Engineer: The target is the putative HNH nuclease YajD, or possibly one domain of it: MPMTGRCREPNCHNLVIRPLHYCNTHADKEVAYQESRQRWANQDNSKRYKDYDRKRNEDPLKSEQHKFYQTKQWKSLRRVAIARDNGLCQYCLSRGRVRTGKIVDHIVPYEIQPSNRSNLDNLAYCCSYCHKHKTEWEQIYYGTGFGNKHKDVVLVRKVSDIPDLKTP

The starting design is a 75-residue minibinder: QSRFERQLERYAEDLEQALEDDEDENISEEQARRIIRMLIRRVYRRNGIPDDEEETESFIRMYMRRLRSFFRRDQ

Predicted complex (target, then binder):
């Protein structure tokens, strides 16, 4: 039998045969999705991706970080953190809002304090929006990221002490 | 409407939206109960109200009844 899924349009209950994502009623959305995918595929992202991965792998700290995320220890910590956090974004929750998480974040970044990488109290489940904005804040505050120099600043260890991240 | 009631309503609306957006059905019925309990406890603490287990369970039953359409029973 062909694999089926639900149309991605909000409140639409029509079935869609994979690999399509939108039903015939919302076929304009399917066309837009396929055009976006084609535009993305037509970019020379493989060279940019390979350059990014190569530079990351050549940096000893980034290489060690990448290896850590592949370990059973990390995967177990991730499960425990998600269960502790009830599947919710802790940064949204600290602002009185409820959203599901996606990424287990190091509150003090791995790059700043690798020795704290396995401390459950330094982990917070968060949504993609908060993770992106926290990463941007970290680059300014700590000086993290490629080509930057680390700053001599006080470590921010609590979710509640992270500056107000814009709500999605 | 009291601060207690406004906070509960906001959490209820957010959770309903999160469940509507949960395309992969990652939030189980059991997890929803845990989330609701945690949210109710946060509201009690923010308002200086002592925990009340019987009232909490009553709120959980009310919320789960409202949310039952998100948790299909195809057994």
């Amino acid at each position: 039998m062909p694999m089926t899924g639900r149309c991605r349009e909000p409140n639409c209950h029509n079935l869609v045969i994979r690999p399509l994502h939108y039903c015939n009623t919302h076929a304009d959305k399917e066309v837009a999705y396929q055009e976006s995918r084609q535009r993305w595929a037509n970019q020379d992202n493989s060279k940019r991706y390979k350059d990014y991965d190569r530079k990351r792998n050549e940096d000893p700290l980034k290489s060690e970080q990448h290896k850590f995320y592949q370990t059973k220890q990390w995967k177990s910590l991730r499960r425990v953190a998600i269960a502790r956090d009830n599947g919710l974004c802790q940064y949204c929750l600290s602002r009185g809002r409820v959203r599901t998480g996606k990424i287990v974040d190091h509150i003090v970044p791995y790059e700043i304090q690798p020795s704290n990488r396995s401390n459950l109290d330094n982990l917070a489940y968060c949504c993609s929006y908060c993770h992106k904005h926290k990463t941007e804040w970290e680059q300014i505050y700590y000086g993290t990221g490629f080509g930057n120099k680390h700053k001599d600043v006080v470590l921010v260890r609590k979710v509640s002490d992270i500056p107000d991240l814009k709500t999605p | 409407q009291s601060r207690f009631e406004r906070q509960l309503e906001r959490y209820a609306e957010d959770l309903e939206q999160a469940l509507e957006d949960d395309e992969d059905e990652n939030i189980s019925e059991e997890q929803a109960r845990r989330i609701i309990r945690m949210l109710i406890r946060r509201v009690y603490r923010r308002n200086g109200i002592p925990d009340d287990e019987e009232e909490t369970e009553s709120f959980i039953r009310m919320y789960m009844r409202r949310l039952r359409s998100f948790f299909r029973r195809d057994q």

How does it sit?

Analyst: Its first two helices lie against a mostly loop-shaped patch. On helix 1, Tyr11 rests on target Gly96 and Val98, and Asp14 meets Arg97 and Val98. On helix 2, Ile35 covers target Leu88, Met38 and Arg42 lean on Leu93, and Leu39 touches Val98. The binder's loop residue Ile27 reaches target Thr100. All structures and binding effects here are computed predictions, not measurements.

Engineer: What does Asp14→Asn/Glu23→Tyr do? Asp14 forms a salt bridge with target Arg97 and a hydrogen bond to the Val98 backbone, while loop residue Glu23 has no lasting contact.

Analyst: The pair is predicted to diminish binding sharply, leaving no reliable placement. Asparagine lacks the charge that pairs with Arg97, a plausible cause, though the tyrosine may contribute.

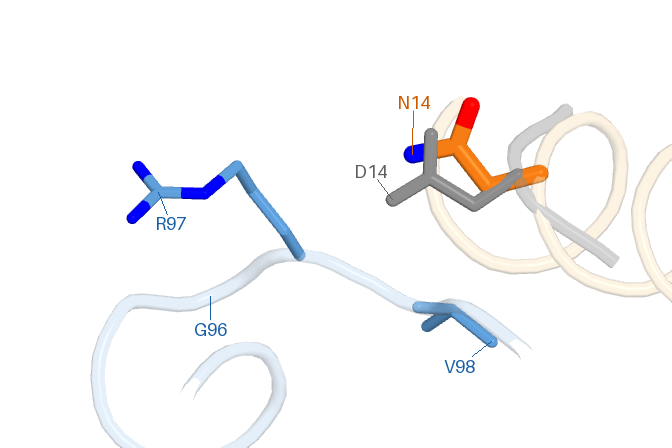
Asp14→Asn beside Gly96, Arg97 and Val98, with the old side chain gray, the new one orange and target residues blue. These views use one predicted model apiece and draw its polar contacts as dashes; the text follows the consensus of the predictions, so the two can differ.

Engineer: And Arg34→Asn/Ile35→Thr, on helix 2? Arg34 grazes target Asn86, and Ile35 covers Leu88.

Analyst: The calculation strongly disfavors it, and the pose is uncertain. A small, polar threonine probably covers leucine poorly, but the changes can't be separated.

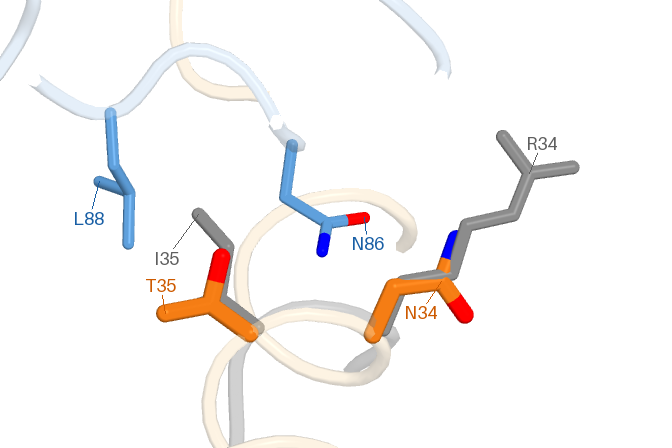
Arg34→Asn/Ile35→Thr overlaid on the earlier pose, near target Asn86 and Leu88.

Engineer: What about Arg46→Gln? That helix 2 arginine makes no regular contact with the target.

Analyst: It outperforms the start in silico and becomes the current lead. Glutamine makes no regular contact either, so the interface doesn't explain the gain. Shedding positive charge may help against an arginine-rich patch.

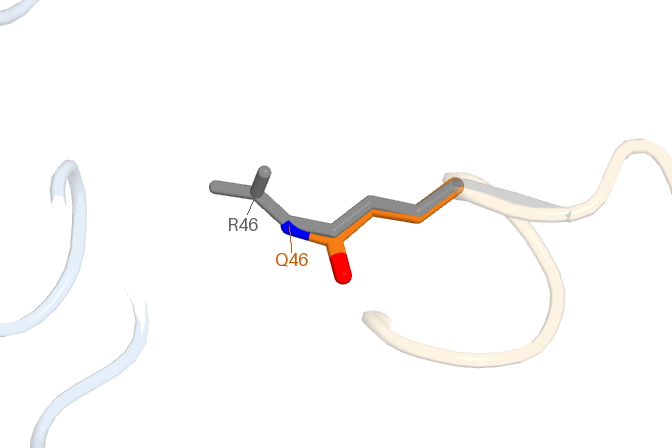
Arg46→Gln, with the old binder overlaid on the new pose and no target residue nearby.

Engineer: In the current lead, Met38 and Arg42 both lie against target Leu93, and Arg42 hydrogen-bonds to its backbone. How does Met38→Glu/Arg42→Gly fare?

Analyst: It underperforms badly in silico, with no dependable pose. Glutamate would put a charge beside a hydrophobic residue, while glycine removes a side chain and tends to loosen helices. Either could be responsible.

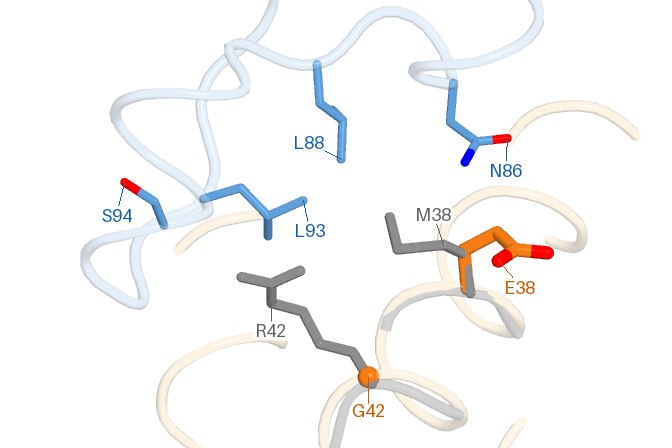
Met38→Glu/Arg42→Gly overlaid on the earlier pose, near target Leu88, Leu93 and Ser94.

Engineer: What about Asp14→Glu alone, at the residue linking target Arg97 and the Val98 backbone?

Analyst: Predicted binding diminishes steeply, and no convincing pose emerges. The charge is unchanged, so charge alone isn't enough. Aspartate's shorter reach probably lets it meet both partners at once.

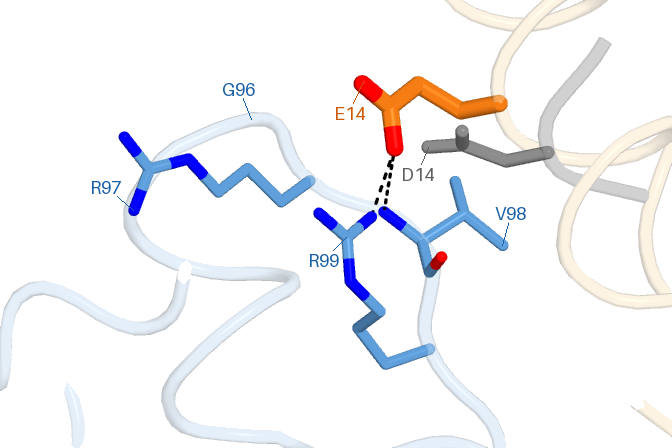
Asp14→Glu beside target Arg97 and Val98.

Engineer: And Arg10→Lys? This helix 1 arginine rests against target Arg97.

Analyst: That is heavily disfavored by the calculation, which can't place the binder with confidence. Despite their like charges, arginines can stack their flat guanidinium groups. Lysine may keep the repulsion without that compensation.

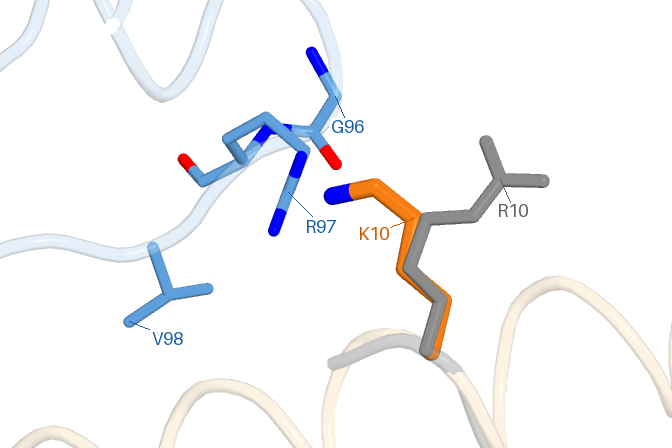
Arg10→Lys overlaid on the earlier pose, near target Gly96, Arg97 and Val98.

Engineer: What happens with Gln1→Met, at a terminus that has no stable target contact?

Analyst: It is predicted to boost binding, so it joins Gln46 in the current lead. Methionine stays off the interface too. Elsewhere, the binder's Leu15 now meets target Val98, while Ile35 loses Leu88. How the terminus brings this about is unclear.

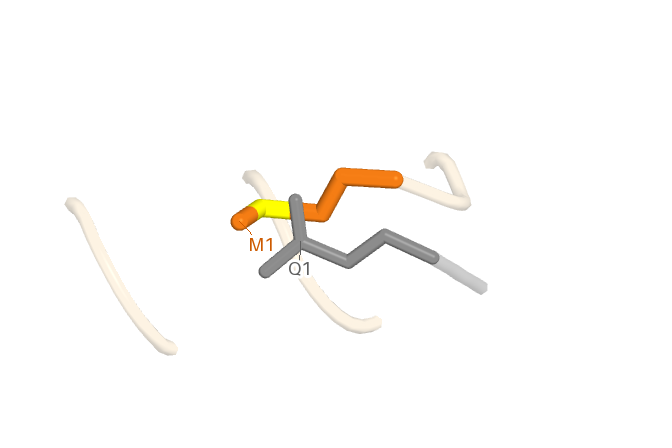
Gln1→Met, with no target residue close enough to show.

Engineer: Take Tyr11→Phe/Arg42→Gln. Tyr11 lies over target Gly96 and Val98, and Arg42 touches Leu93 and bonds to its backbone.

Analyst: This design falls far short in silico, without a trustworthy pose. Phenylalanine keeps the ring but drops the hydroxyl, and glutamine may be too short for the backbone bond. Both designs replacing Arg42 fare poorly, but neither isolates it.

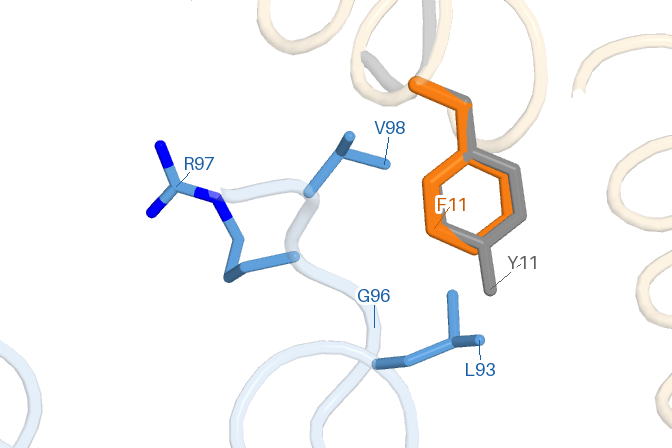
Tyr11→Phe overlaid on the earlier pose, near target Leu93, Gly96 and Val98.

Engineer: How about Arg34→Thr/Leu39→Ile? Arg34 brushes target Asn86, and Leu39 sits against Val98.

Analyst: The calculation disfavors it. Thr34 still brushes Asn86, but Ile39 only skims Val98. The binder shifts, its Asn26 bonding to target Tyr125 and its Ile35 regaining Leu88. Isoleucine branches nearer the backbone and may fit Val98 less well, though Thr34 could share the blame.

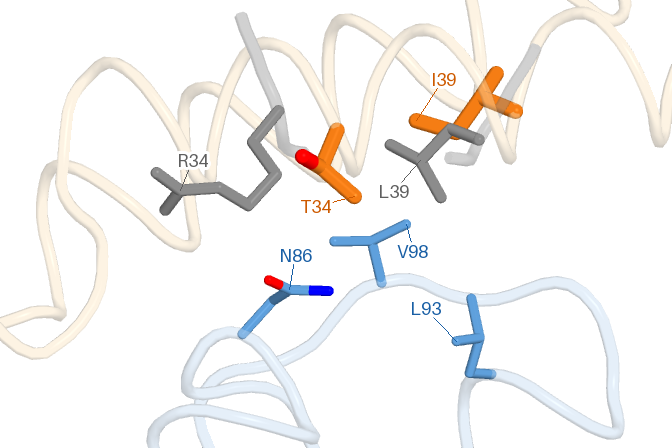
Arg34→Thr/Leu39→Ile near target Asn86, Leu93 and Val98.

Engineer: And Asp14→Trp/Leu15→Tyr? Both positions touch target Val98, and Asp14 also holds its backbone and Arg97.

Analyst: A large drop in binding is predicted, with no credible pose. Tryptophan can't form the salt bridge, and the bulky rings may crowd Val98. This fits a need for aspartate at 14 but says little about position 15 alone.

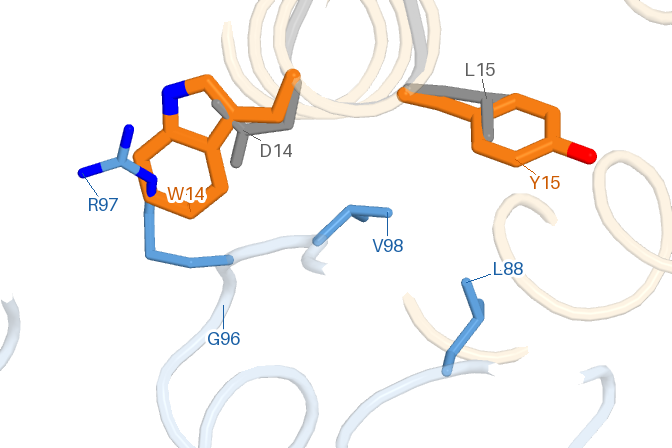
Asp14→Trp/Leu15→Tyr overlaid on the earlier pose, near target Arg97 and Val98.

Engineer: What of Ala18→Ile/Asp22→Pro? Ala18, on helix 1, hardly reaches target Thr100, and loop residue Asp22 has no persistent contact.

Analyst: It outperforms the current lead by a wide margin in silico, and both changes carry forward. Ile18 nestles against target Val98, Arg99 and Thr100. The binder's Asp24 now touches and hydrogen-bonds to Thr100, and Ile35 returns to Leu88. Isoleucine likely fills space that alanine left empty, while Pro22, still off the interface, may stiffen the loop. Neither can take sole credit.

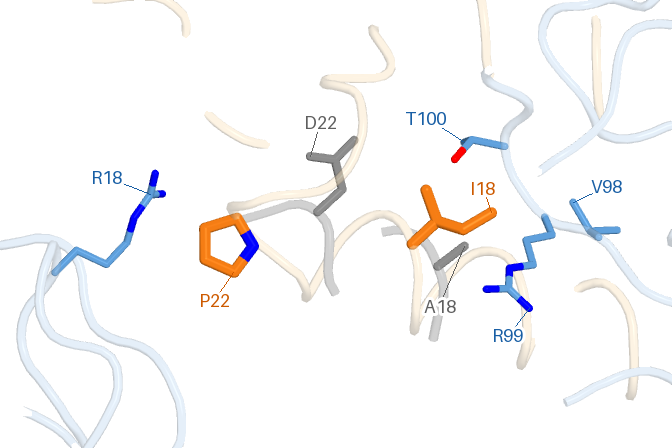
Ala18→Ile/Asp22→Pro near target Val98, Arg99 and Thr100, with the old binder overlaid on the new pose.

Engineer: What does Leu39→Glu do, where leucine meets target Val98?

Analyst: The calculation strongly disfavors it and settles on no pose. Burying a carboxylate against valine is probably costly. Together with the isoleucine design, this suggests a need for both hydrophobicity and the right shape.

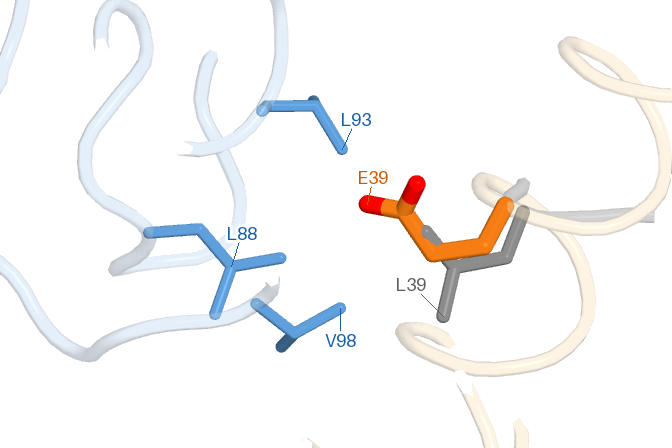
Leu39→Glu overlaid on the earlier pose, near target Leu88, Leu93 and Val98.

Engineer: Consider Ile18→Tyr/Pro22→Asp. Ile18 spans target Val98 through Thr100, and Pro22 stays clear of the target.

Analyst: It is predicted to diminish binding greatly. Tyr18 touches Arg99 and Thr100, hydrogen-bonding to the latter's side chain and backbone, but misses Val98. The pose moves, and the binder's Arg10 and Asp24 lose their contacts. The new bonds apparently don't repay the lost fit, though removing proline may also matter.

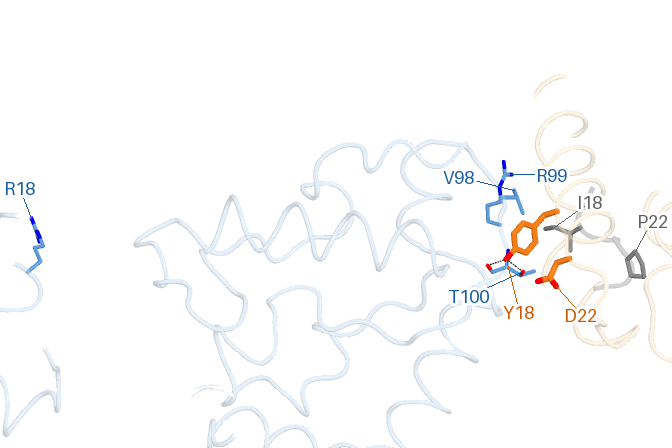
Ile18→Tyr/Pro22→Asp near target Val98, Arg99 and Thr100.

Engineer: And Phe59→Tyr, on helix 3, with no established target contact?

Analyst: Predicted binding is about the same, so the current lead stays. Tyrosine doesn't engage the target either, and its hydroxyl seems tolerated.

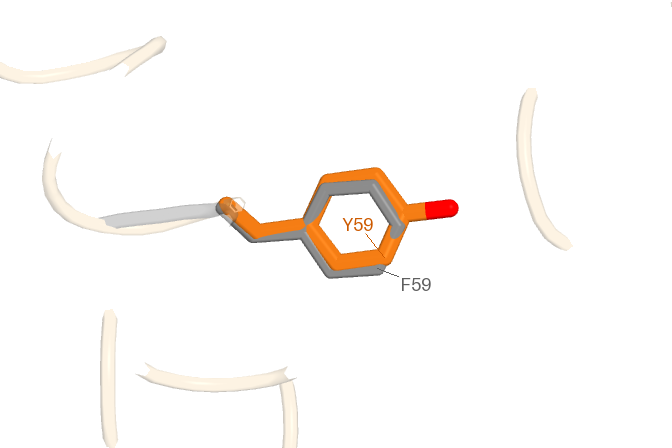
Phe59→Tyr, with the old binder overlaid on the new pose and no target residue nearby.

Engineer: What about Gln7→Arg? On helix 1, Gln7 hydrogen-bonds to the backbone of target Gly96.

Analyst: The calculation shows no real preference, and Gln7 is kept. Arg7 finds no lasting partner, and Arg10 loses touch with target Arg97. The Gly96 bond looks dispensable, and lost stacking alone may not explain the earlier lysine result.

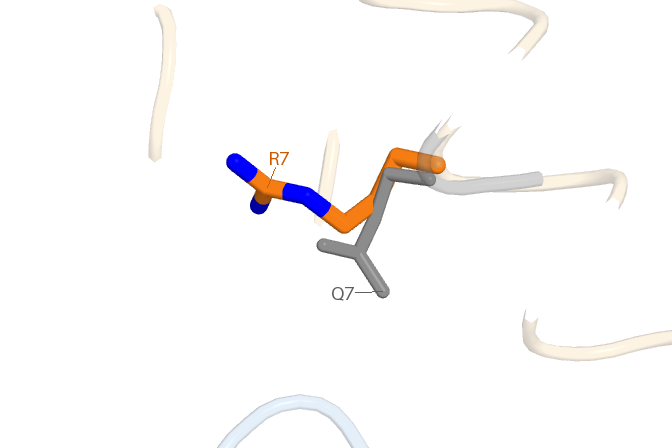
Gln7→Arg, with the old binder overlaid on the new pose and no target residue close enough to show.

Engineer: And Glu23→Gln, at a loop position without a consistent contact?

Analyst: It performs about equally in silico and isn't adopted. The pose shifts, but Gln23 stays off the target, so this charge appears unimportant.

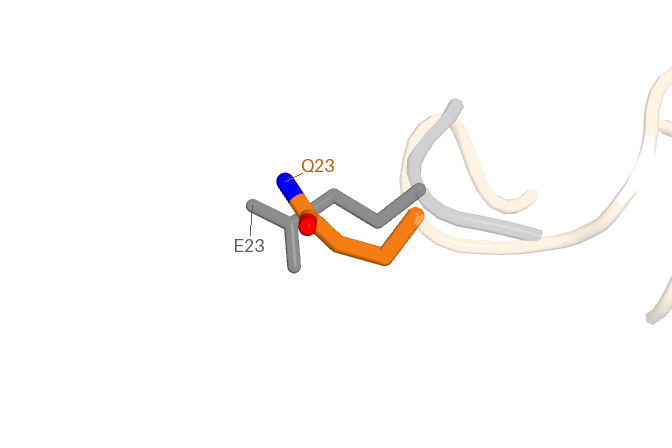
Glu23→Gln, with the old binder overlaid on the new pose and no target residue nearby.

Engineer: Which design is best overall?

Analyst: The one carrying Gln1→Met/Ala18→Ile/Asp22→Pro/Arg46→Gln, which far outperforms the start in silico and has a confidently predicted interface: MSRFERQLERYAEDLEQILEDPEDENISEEQARRIIRMLIRRVYRQNGIPDDEEETESFIRMYMRRLRSFFRRDQ

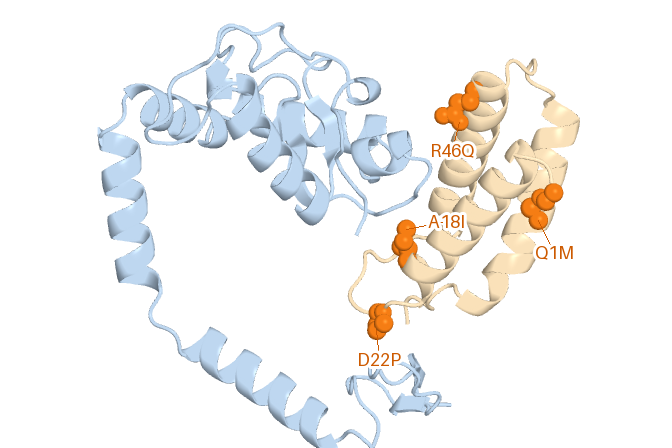
The final complex, with the target pale blue, the binder pale orange and side chains that differ from the start as orange spheres.

Engineer: So what does this target want from a binder?

Analyst: The predictions favor a close fit around target Val98, supplied by the binder's Tyr11, Leu15, Ile18 and Leu39. They favor aspartate at 14, bridging target Arg97 and the Val98 backbone, and arginine over lysine at 10. On helix 2, they favor hydrophobic Ile35 against Leu88, with Met38 and the long Arg42 against Leu93, though that evidence comes from paired changes. Isoleucine at 18 with proline at 22 gives the largest predicted gain, with Asp24 reaching target Thr100.

They disfavor lengthening or neutralizing Asp14, putting acids against the hydrophobic patch, and the designs with bulky rings at 14, 15 or 18. Even a conservative change can be costly at this interface, and new hydrogen bonds need not make up for lost packing.